# Fitting a minibinder to the aromatic surface of Rab-27A

A phenylalanine in a loop of human Rab-27A, a small GTPase of vesicle traffic, lay where two helices of a 66-residue minibinder converged on the target. The structures and binding effects described here were predicted by computation, and none was measured.

Target sequence: SDGDYDYLIKFLALGDSGVGKTSVLYQYTDGKFNSKFITTVGIDFREKRVVYRASGPDGATGRGQRIHLQLWDTAGQERFRSLTTAFFRDAMGFLLLFDLTNEQSFLNVRNWISQLQMHAYCENPDIVLCGNKSDLEDQRVVKEEEAIALAEKYGIPYFETSAANGTNISQAIEMLLDLIMKRMERCVDKSWIPEGVVRSNGHASTDQLSEEKEKGACGC

Starting binder: NEEEMIKNLSEILSGSNRIFRVLAALMMKEDPRFTPEVLAGMSREEIIAAIVAFIFEMEREYERQR

Co-folded model of the target and the binder:
Amino acid sequence: SDGDYDYLIKFLALGDSGVGKTSVLYQYTDGKFNSKFITTVGIDFREKRVVYRASGPDGATGRGQRIHLQLWDTAGQERFRSLTTAFFRDAMGFLLLFDLTNEQSFLNVRNWISQLQMHAYCENPDIVLCGNKSDLEDQRVVKEEEAIALAEKYGIPYFETSAANGTNISQAIEMLLDLIMKRMERCVDKSWIPEGVVRSNGHASTDQLSEEKEKGACGC
Amino acid sequence: NEEEMIKNLSEILSGSNRIFRVLAALMMKEDPRFTPEVLAGMSREEIIAAIVAFIFEMEREYERQR
Repeated sequence: SDGDYDYLIKFLALGDSGVGKTSVLYQYTDGKFNSKFITTVGIDFREKRVVYRASGPDGATGRGQRIHLQLWDTAGQERFRSLTTAFFRDAMGFLLLFDLTNEQSFLNVRNWISQLQMHAYCENPDIVLCGNKSDLEDQRVVKEEEAIALAEKYGIPYFETSAANGTNISQAIEMLLDLIMKRMERCVDKSWIPEGVVRSNGHASTDQLSEEKEKGACGC
Repeated sequence: NEEEMIKNLSEILSGSNRIFRVLAALMMKEDPRFTPEVLAGMSREEIIAAIVAFIFEMEREYERQR
């Protein structure tokens, strides 16, 4: 790995084919992309480095932590289902997209959440719901109030996003990162895991963080 | 075509350090035979062959359990 970060955090982008998962990840990252890998395996993989500061009552506080985000996208045509299952287990959080102009993609959100509950590292993983293609308002078929109601039912944040103009993409991903980082902070505060397990420039800290997250991090 | 997929995966792993590192890390996580010490004793081409074999082995196991 690149080795110059405090945490390696793995997200999985989910949603029906055509909802814009790849475009959202492209808009958020440095645009690097391997078309042969995608056509061969059916999985897209991107990276971004961000600085995280915990949000509090008075806004973001504290020292910045260097985060290396890995963002996975199955593209919906994966050839190796075993790899997809492994990425579900390895992901620390989920960006769940539907298309505001495609009602079936919204109806399928419930199915995606059921699959997350079955295959993710724990039963209540951190999820952010995104209604994508918000720039196509004249083609909208999913009402914002219906999407908000669904998100409230599952207790997850909701954003309307657009890869075309970048609306809310960083906000949604940074909200998901905030949820994950606050969950890890709760685990450390309960003294189940030695405080200060922070990645130095090496591989062990990344593996330890991922493994600790996978062992029922939902409840600690 | 399995032979074509093996060739494509090998070429991708040879040409992209980013994909190589991610799949090597996944292999080490999923298969305890592959530790950092074991990989340190292997050439890059040997690691690539192991990663490709690992992917197909996982897929065969997945299909047997369906």

That phenylalanine, target F80, was met by binder helices 1 and 4. Helix 1 also lay along target K36, F37 and T40, while helix 2 covered F37, F45, W72 and F87. Each trial mutated the incumbent, the best design so far, and was compared with it.

## Helices 1 and 2 and the flanking helix 4

Trial 1, I12R/M58Y, replaced an isoleucine lying against target K36 and F37 and a methionine against target S82. Predicted affinity was far lower. The variant could not be placed reliably, so its contacts were unknown; either larger side chain may have crowded the interface.

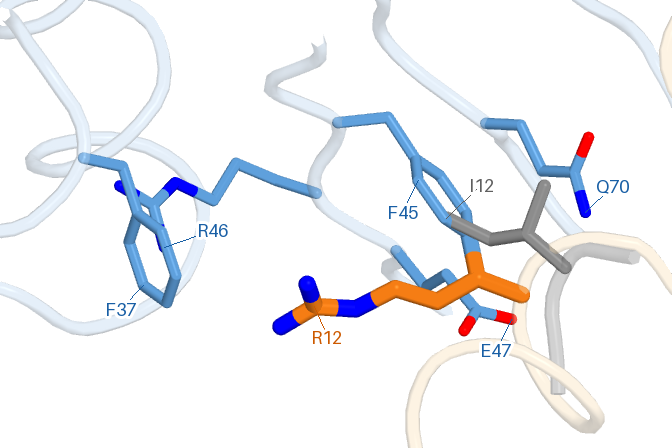
I12R near target F37, F45, R46, E47 and Q70, with the old binder laid onto the new pose (old side chain gray, new orange, target residues blue). Each close-up shows one of several predicted models, with close polar atoms joined by dashes; the description keeps to bonds found in a majority of the models.

In trial 2, M5F/V22R changed the binder's contact with target R79 and F80 and its contact with F45 and W72. The pair was predicted to bind far worse. Again no dependable arrangement emerged, leaving no contacts to show which mutation was responsible.

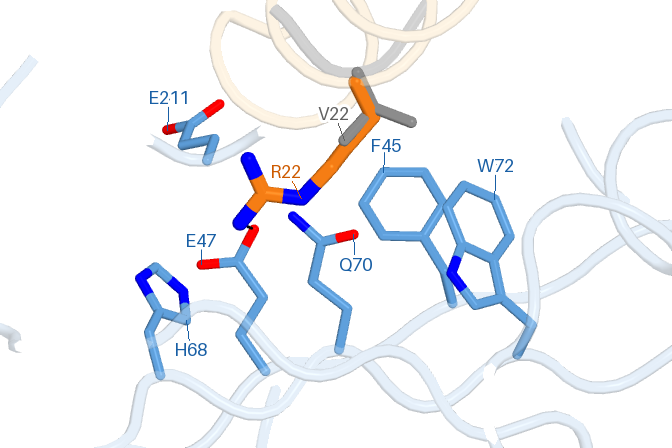
V22R with target F45, E47, Q70 and W72.

Trial 3, I12V, shortened the side chain beside target K36 and F37 by one carbon. Predicted affinity was about the same, and the starting design remained the incumbent. Valine reached both residues, which suggested that a smaller branched side chain sufficed.

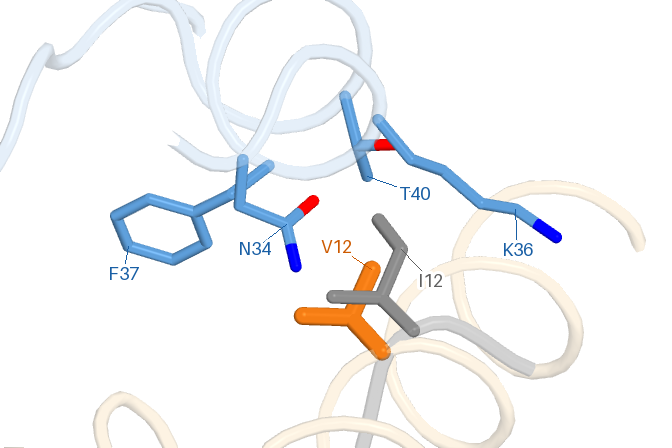
I12V with target N34, K36, F37 and T40.

Trial 4, N8E/M58K, introduced charges where the binder had touched target K36 and S82, respectively. The result was a predicted loss. Binder E8 hydrogen-bonded to target T40, K58 only grazed S82, and the salt bridge from binder E11 to K36 disappeared. Weaker contact at either site could have contributed.

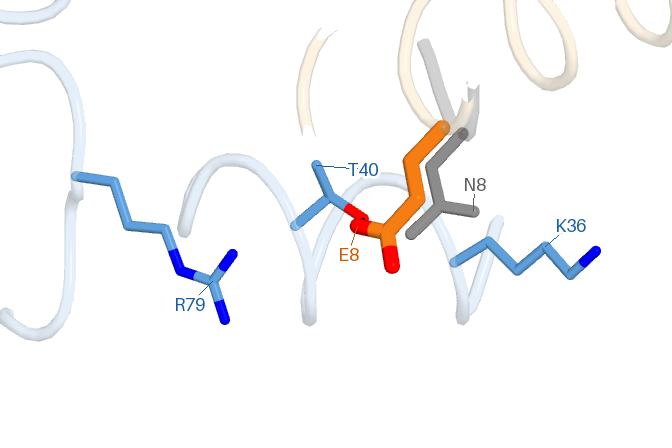
N8E with target K36, T40 and R79.

Trial 5, R66D, reversed the charge of the binder's terminal residue, which had no stable partner. Predicted binding was essentially unchanged, and the mutation was not kept. D66 formed a salt bridge with target R81, but an ion pair at a mobile chain end probably offered little over contact with water.

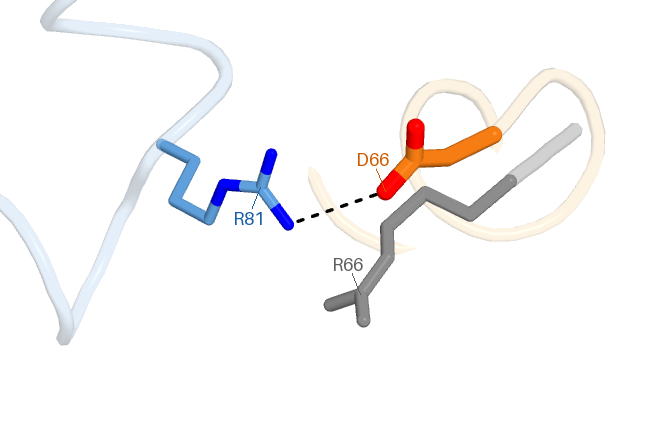
R66D and target R81, with the old binder laid onto the new pose.

Trial 6, I19W/V22L, enlarged two helix 2 residues: I19 had touched target N34 and F37, and V22 had touched F45 and W72. The variant was predicted to bind worse. W19 spread across target F37, F45 and W72 and hydrogen-bonded to D44, while L22 kept valine's partners. Binder R21 and L26 lost contact with target D2 and A86, respectively, so the added bulk may have shifted the helix.

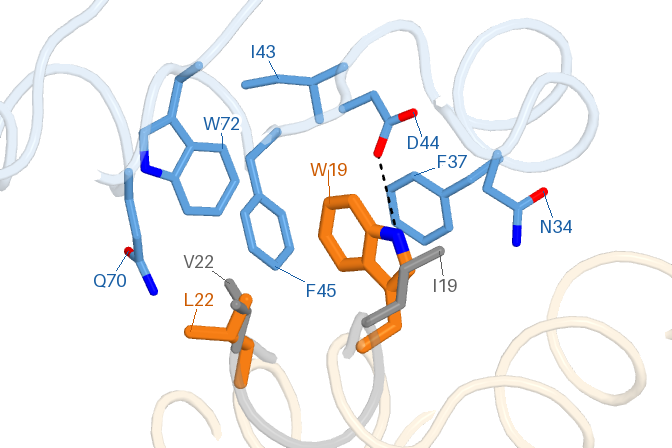
I19W/V22L with target N34, F37, D44, F45 and W72.

## Helix 4 beside target R81 to L83

Trial 7, R21L/Y62W, replaced an arginine paired with target D2 and a tyrosine resting on target R81 and S82. Predicted affinity hardly moved, and neither mutation was retained. L21 had no lasting contact, while W62 took over tyrosine's partners. The salt bridge seemed dispensable and the rings interchangeable, unless opposing effects had cancelled.

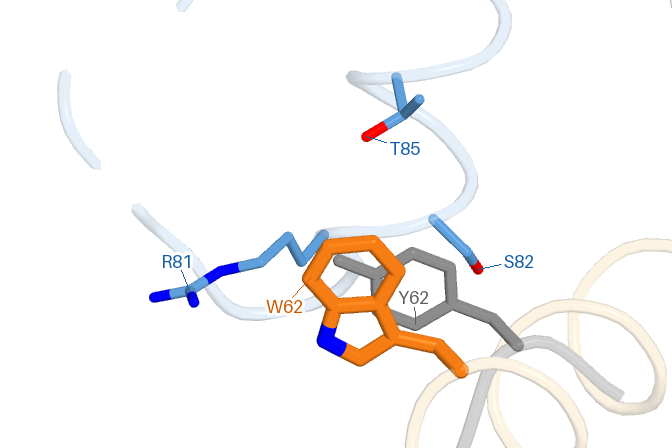
Y62W with target R81, S82 and T85.

Trial 8, F54W, enlarged a helix 4 ring that had made no consistent contact with the target. Predicted affinity was higher, and the variant became the incumbent. W54 reached target L83, and binder L26 gained contact with D90. The longer indole probably covered nonpolar surface beyond phenylalanine's reach.

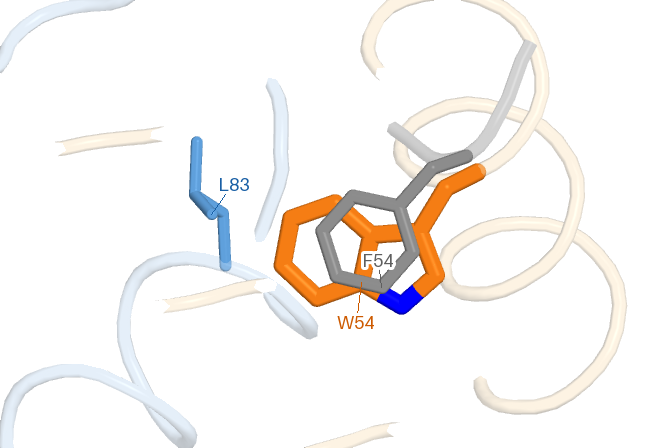
F54W beside target L83.

## Around target K36 and F37

In trial 9, I12W/E30D altered the isoleucine now touching target K36, F37 and T40, along with a glutamate that touched A86 and paired with R89. A large predicted loss followed. The binder adopted a different pose, with W12 against target K10, F45, W72 and F87, and D30 paired with R79. Tryptophan may not have fitted the original site, or aspartate may have been too short for R89.

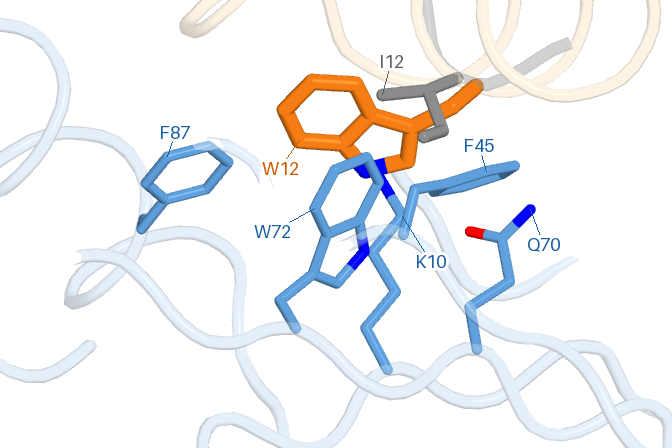
I12W among target K10, F45, W72 and F87, with the old binder laid onto the new pose.

Trial 10 made N8E alone, replacing the asparagine beside target K36. The variant was predicted to bind about as well, and the incumbent stood. E8 only brushed target T40, and binder E11 again lost its bridge to K36. This tolerance pointed to M58K as the likelier cause of the loss in trial 4, although the backgrounds differed.

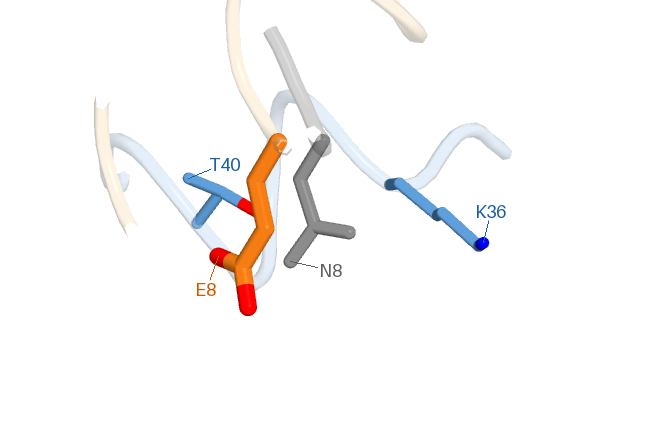
N8E with target K36 and T40.

Trial 11, I12V/G15E, trimmed the isoleucine against target K36, F37 and T40 and replaced a glycine that had no regular partner. There was a slight predicted gain, and both mutations were carried forward. V12 retained K36 and F37, while E15 made no persistent contact, so the contacts did not explain the gain. Glutamate may have steadied helix 1, since glycine forms helices poorly.

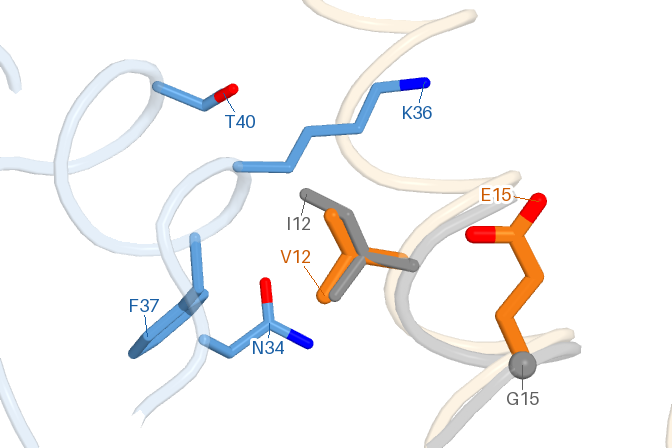
I12V/G15E with target N34, K36, F37 and T40.

Trial 12, L9A/I19V, shortened a leucine in light contact with target T40 and V41 and an isoleucine against F37 and F45. Predicted affinity was much lower. Both smaller residues kept their partners, but binder R18 lost its hold on target F45 and E47. Reduced nonpolar volume may have loosened the interface or the binder's own core.

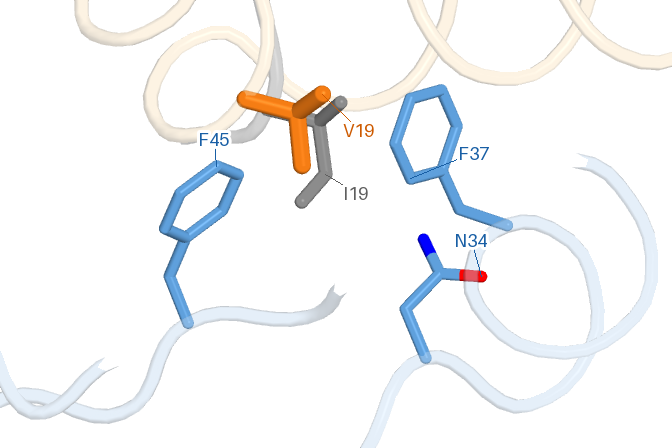
I19V with target N34, F37 and F45.

## Along target F80 to D90

Trial 13, L26Y/E30Q, replaced a leucine seated on target A86, F87 and D90 and the glutamate that met A86 and R89. This design was predicted to bind far worse. Y26 hydrogen-bonded to target K10 and D90 but left A86, while Q30 touched L209 and could not form the R89 salt bridge. The new hydrogen bonds apparently did not repay the lost packing and charge pairing.

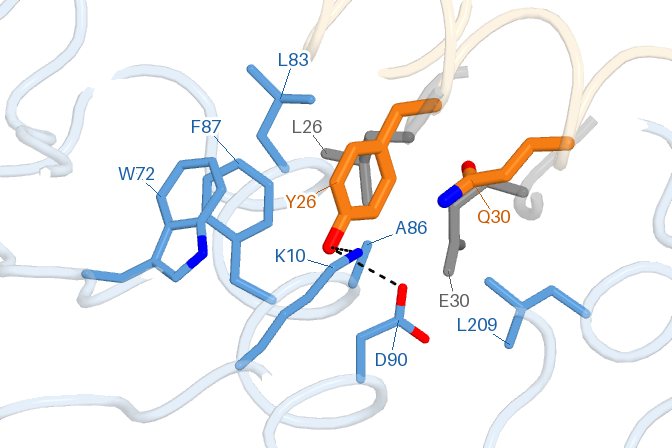
L26Y/E30Q with target K10, A86, F87, D90 and L209.

Trial 14, V22K/Y62W, changed the valine on target F45 and W72 and the tyrosine on target R81. The pair was predicted to bind better and entered the incumbent. K22 lay against target F45 and F87, hydrogen-bonded to Q70 and formed a salt bridge with D90; W62 stayed on R81. Lysine plausibly suited this site because its hydrocarbon stem could cross aromatic rings while its amine reached polar groups beyond them. That chemistry and the neutral trial 7 made V22K the likelier contributor, though neither mutation was tested alone.

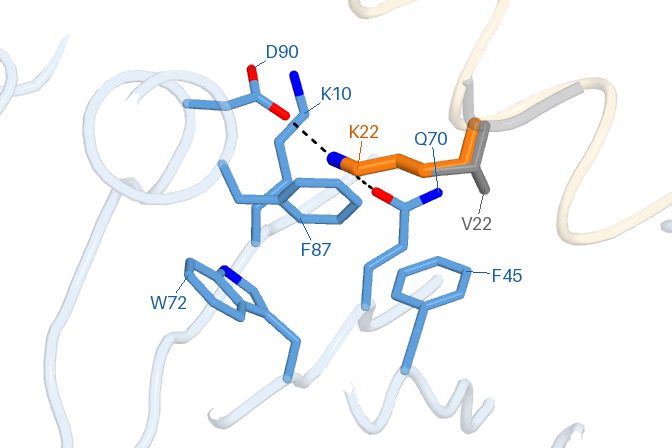
V22K with target F45, Q70, W72, F87 and D90.

In trial 15, M5W/W54Q replaced the methionine on target F80 and the tryptophan on target L83. The predicted loss was large. W5 kept F80 and hydrogen-bonded to the backbone of target T40, whereas Q54 made no sustained contact. Uncovering L83 probably mattered, in keeping with trial 8, but bulk at binder position 5 may also have hurt.

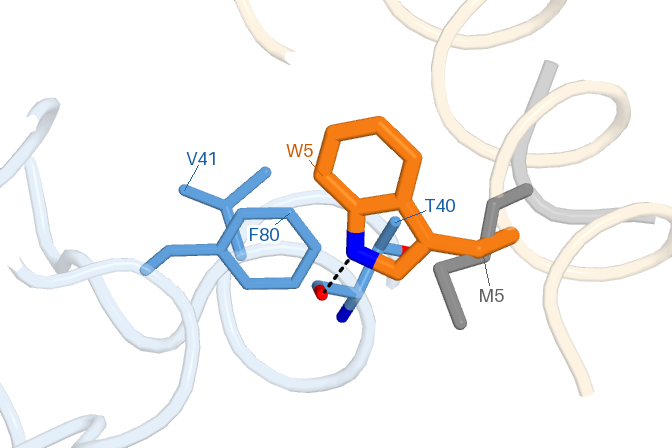
M5W with target T40, V41 and F80.

Trial 16, L26W/M58W, changed the leucine on target A86, F87 and D90 and the methionine on S82 and L83, whose backbone also hydrogen-bonded to S82. Predicted affinity was far lower, and no trustworthy model of the complex resulted. One or both sites may have lacked room for an indole.

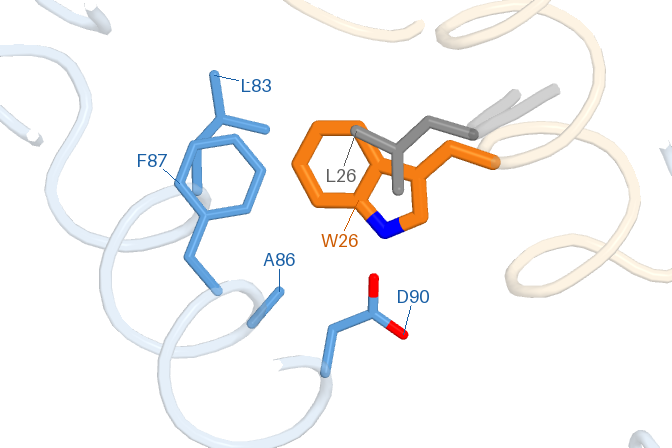
L26W with target L83, A86, F87 and D90.

## The whole interface

The best design came from trial 14. It carried I12V/G15E/V22K/F54W/Y62W, had a confidently modelled interface, and was predicted to bind far better than the start.

Final binder: NEEEMIKNLSEVLSESNRIFRKLAALMMKEDPRFTPEVLAGMSREEIIAAIVAWIFEMEREWERQR

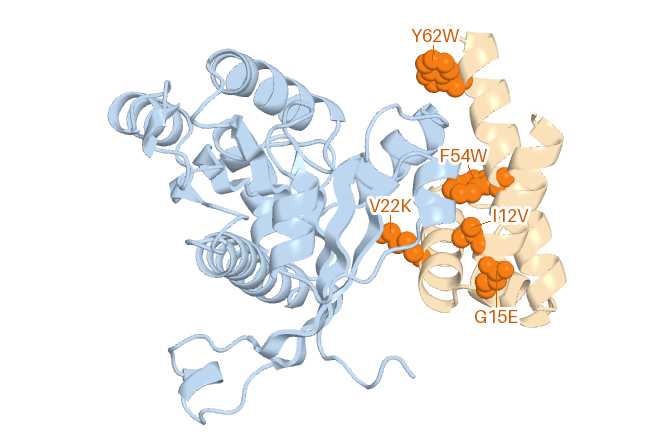
The final complex, with the target pale blue, the binder pale orange and side chains that differ from the start as orange spheres.

The predictions favored moderately sized nonpolar side chains over the target's phenylalanines: binder M5 on F80, valine or isoleucine at position 12 on F37, I19 on F37 and F45, and L26 on F87. Binder L23, I55 and F56 added to this cover, and E59 bonded to the target backbone from R81 to L83, though none of these was varied. Tryptophan was favored at binder position 54, where it joined M58 on target L83, and tolerated at 62.

At the polar border, the favored design placed lysine at binder position 22, reaching target Q70 and D90, and kept glutamate at 30 for target R89. Binder E15 paired with target K36 in the final model. Peripheral salt bridges from binder positions 21 and 66 appeared to matter little.

The predictions disfavored variants with large rings at binder positions 5, 12, 19, 26 or 58, arginine at 12 or 22, lysine at 58, replacement of E30, or shortening of 9 and 19 together. All of these warnings came from paired mutations, so they applied most firmly to the combinations tried.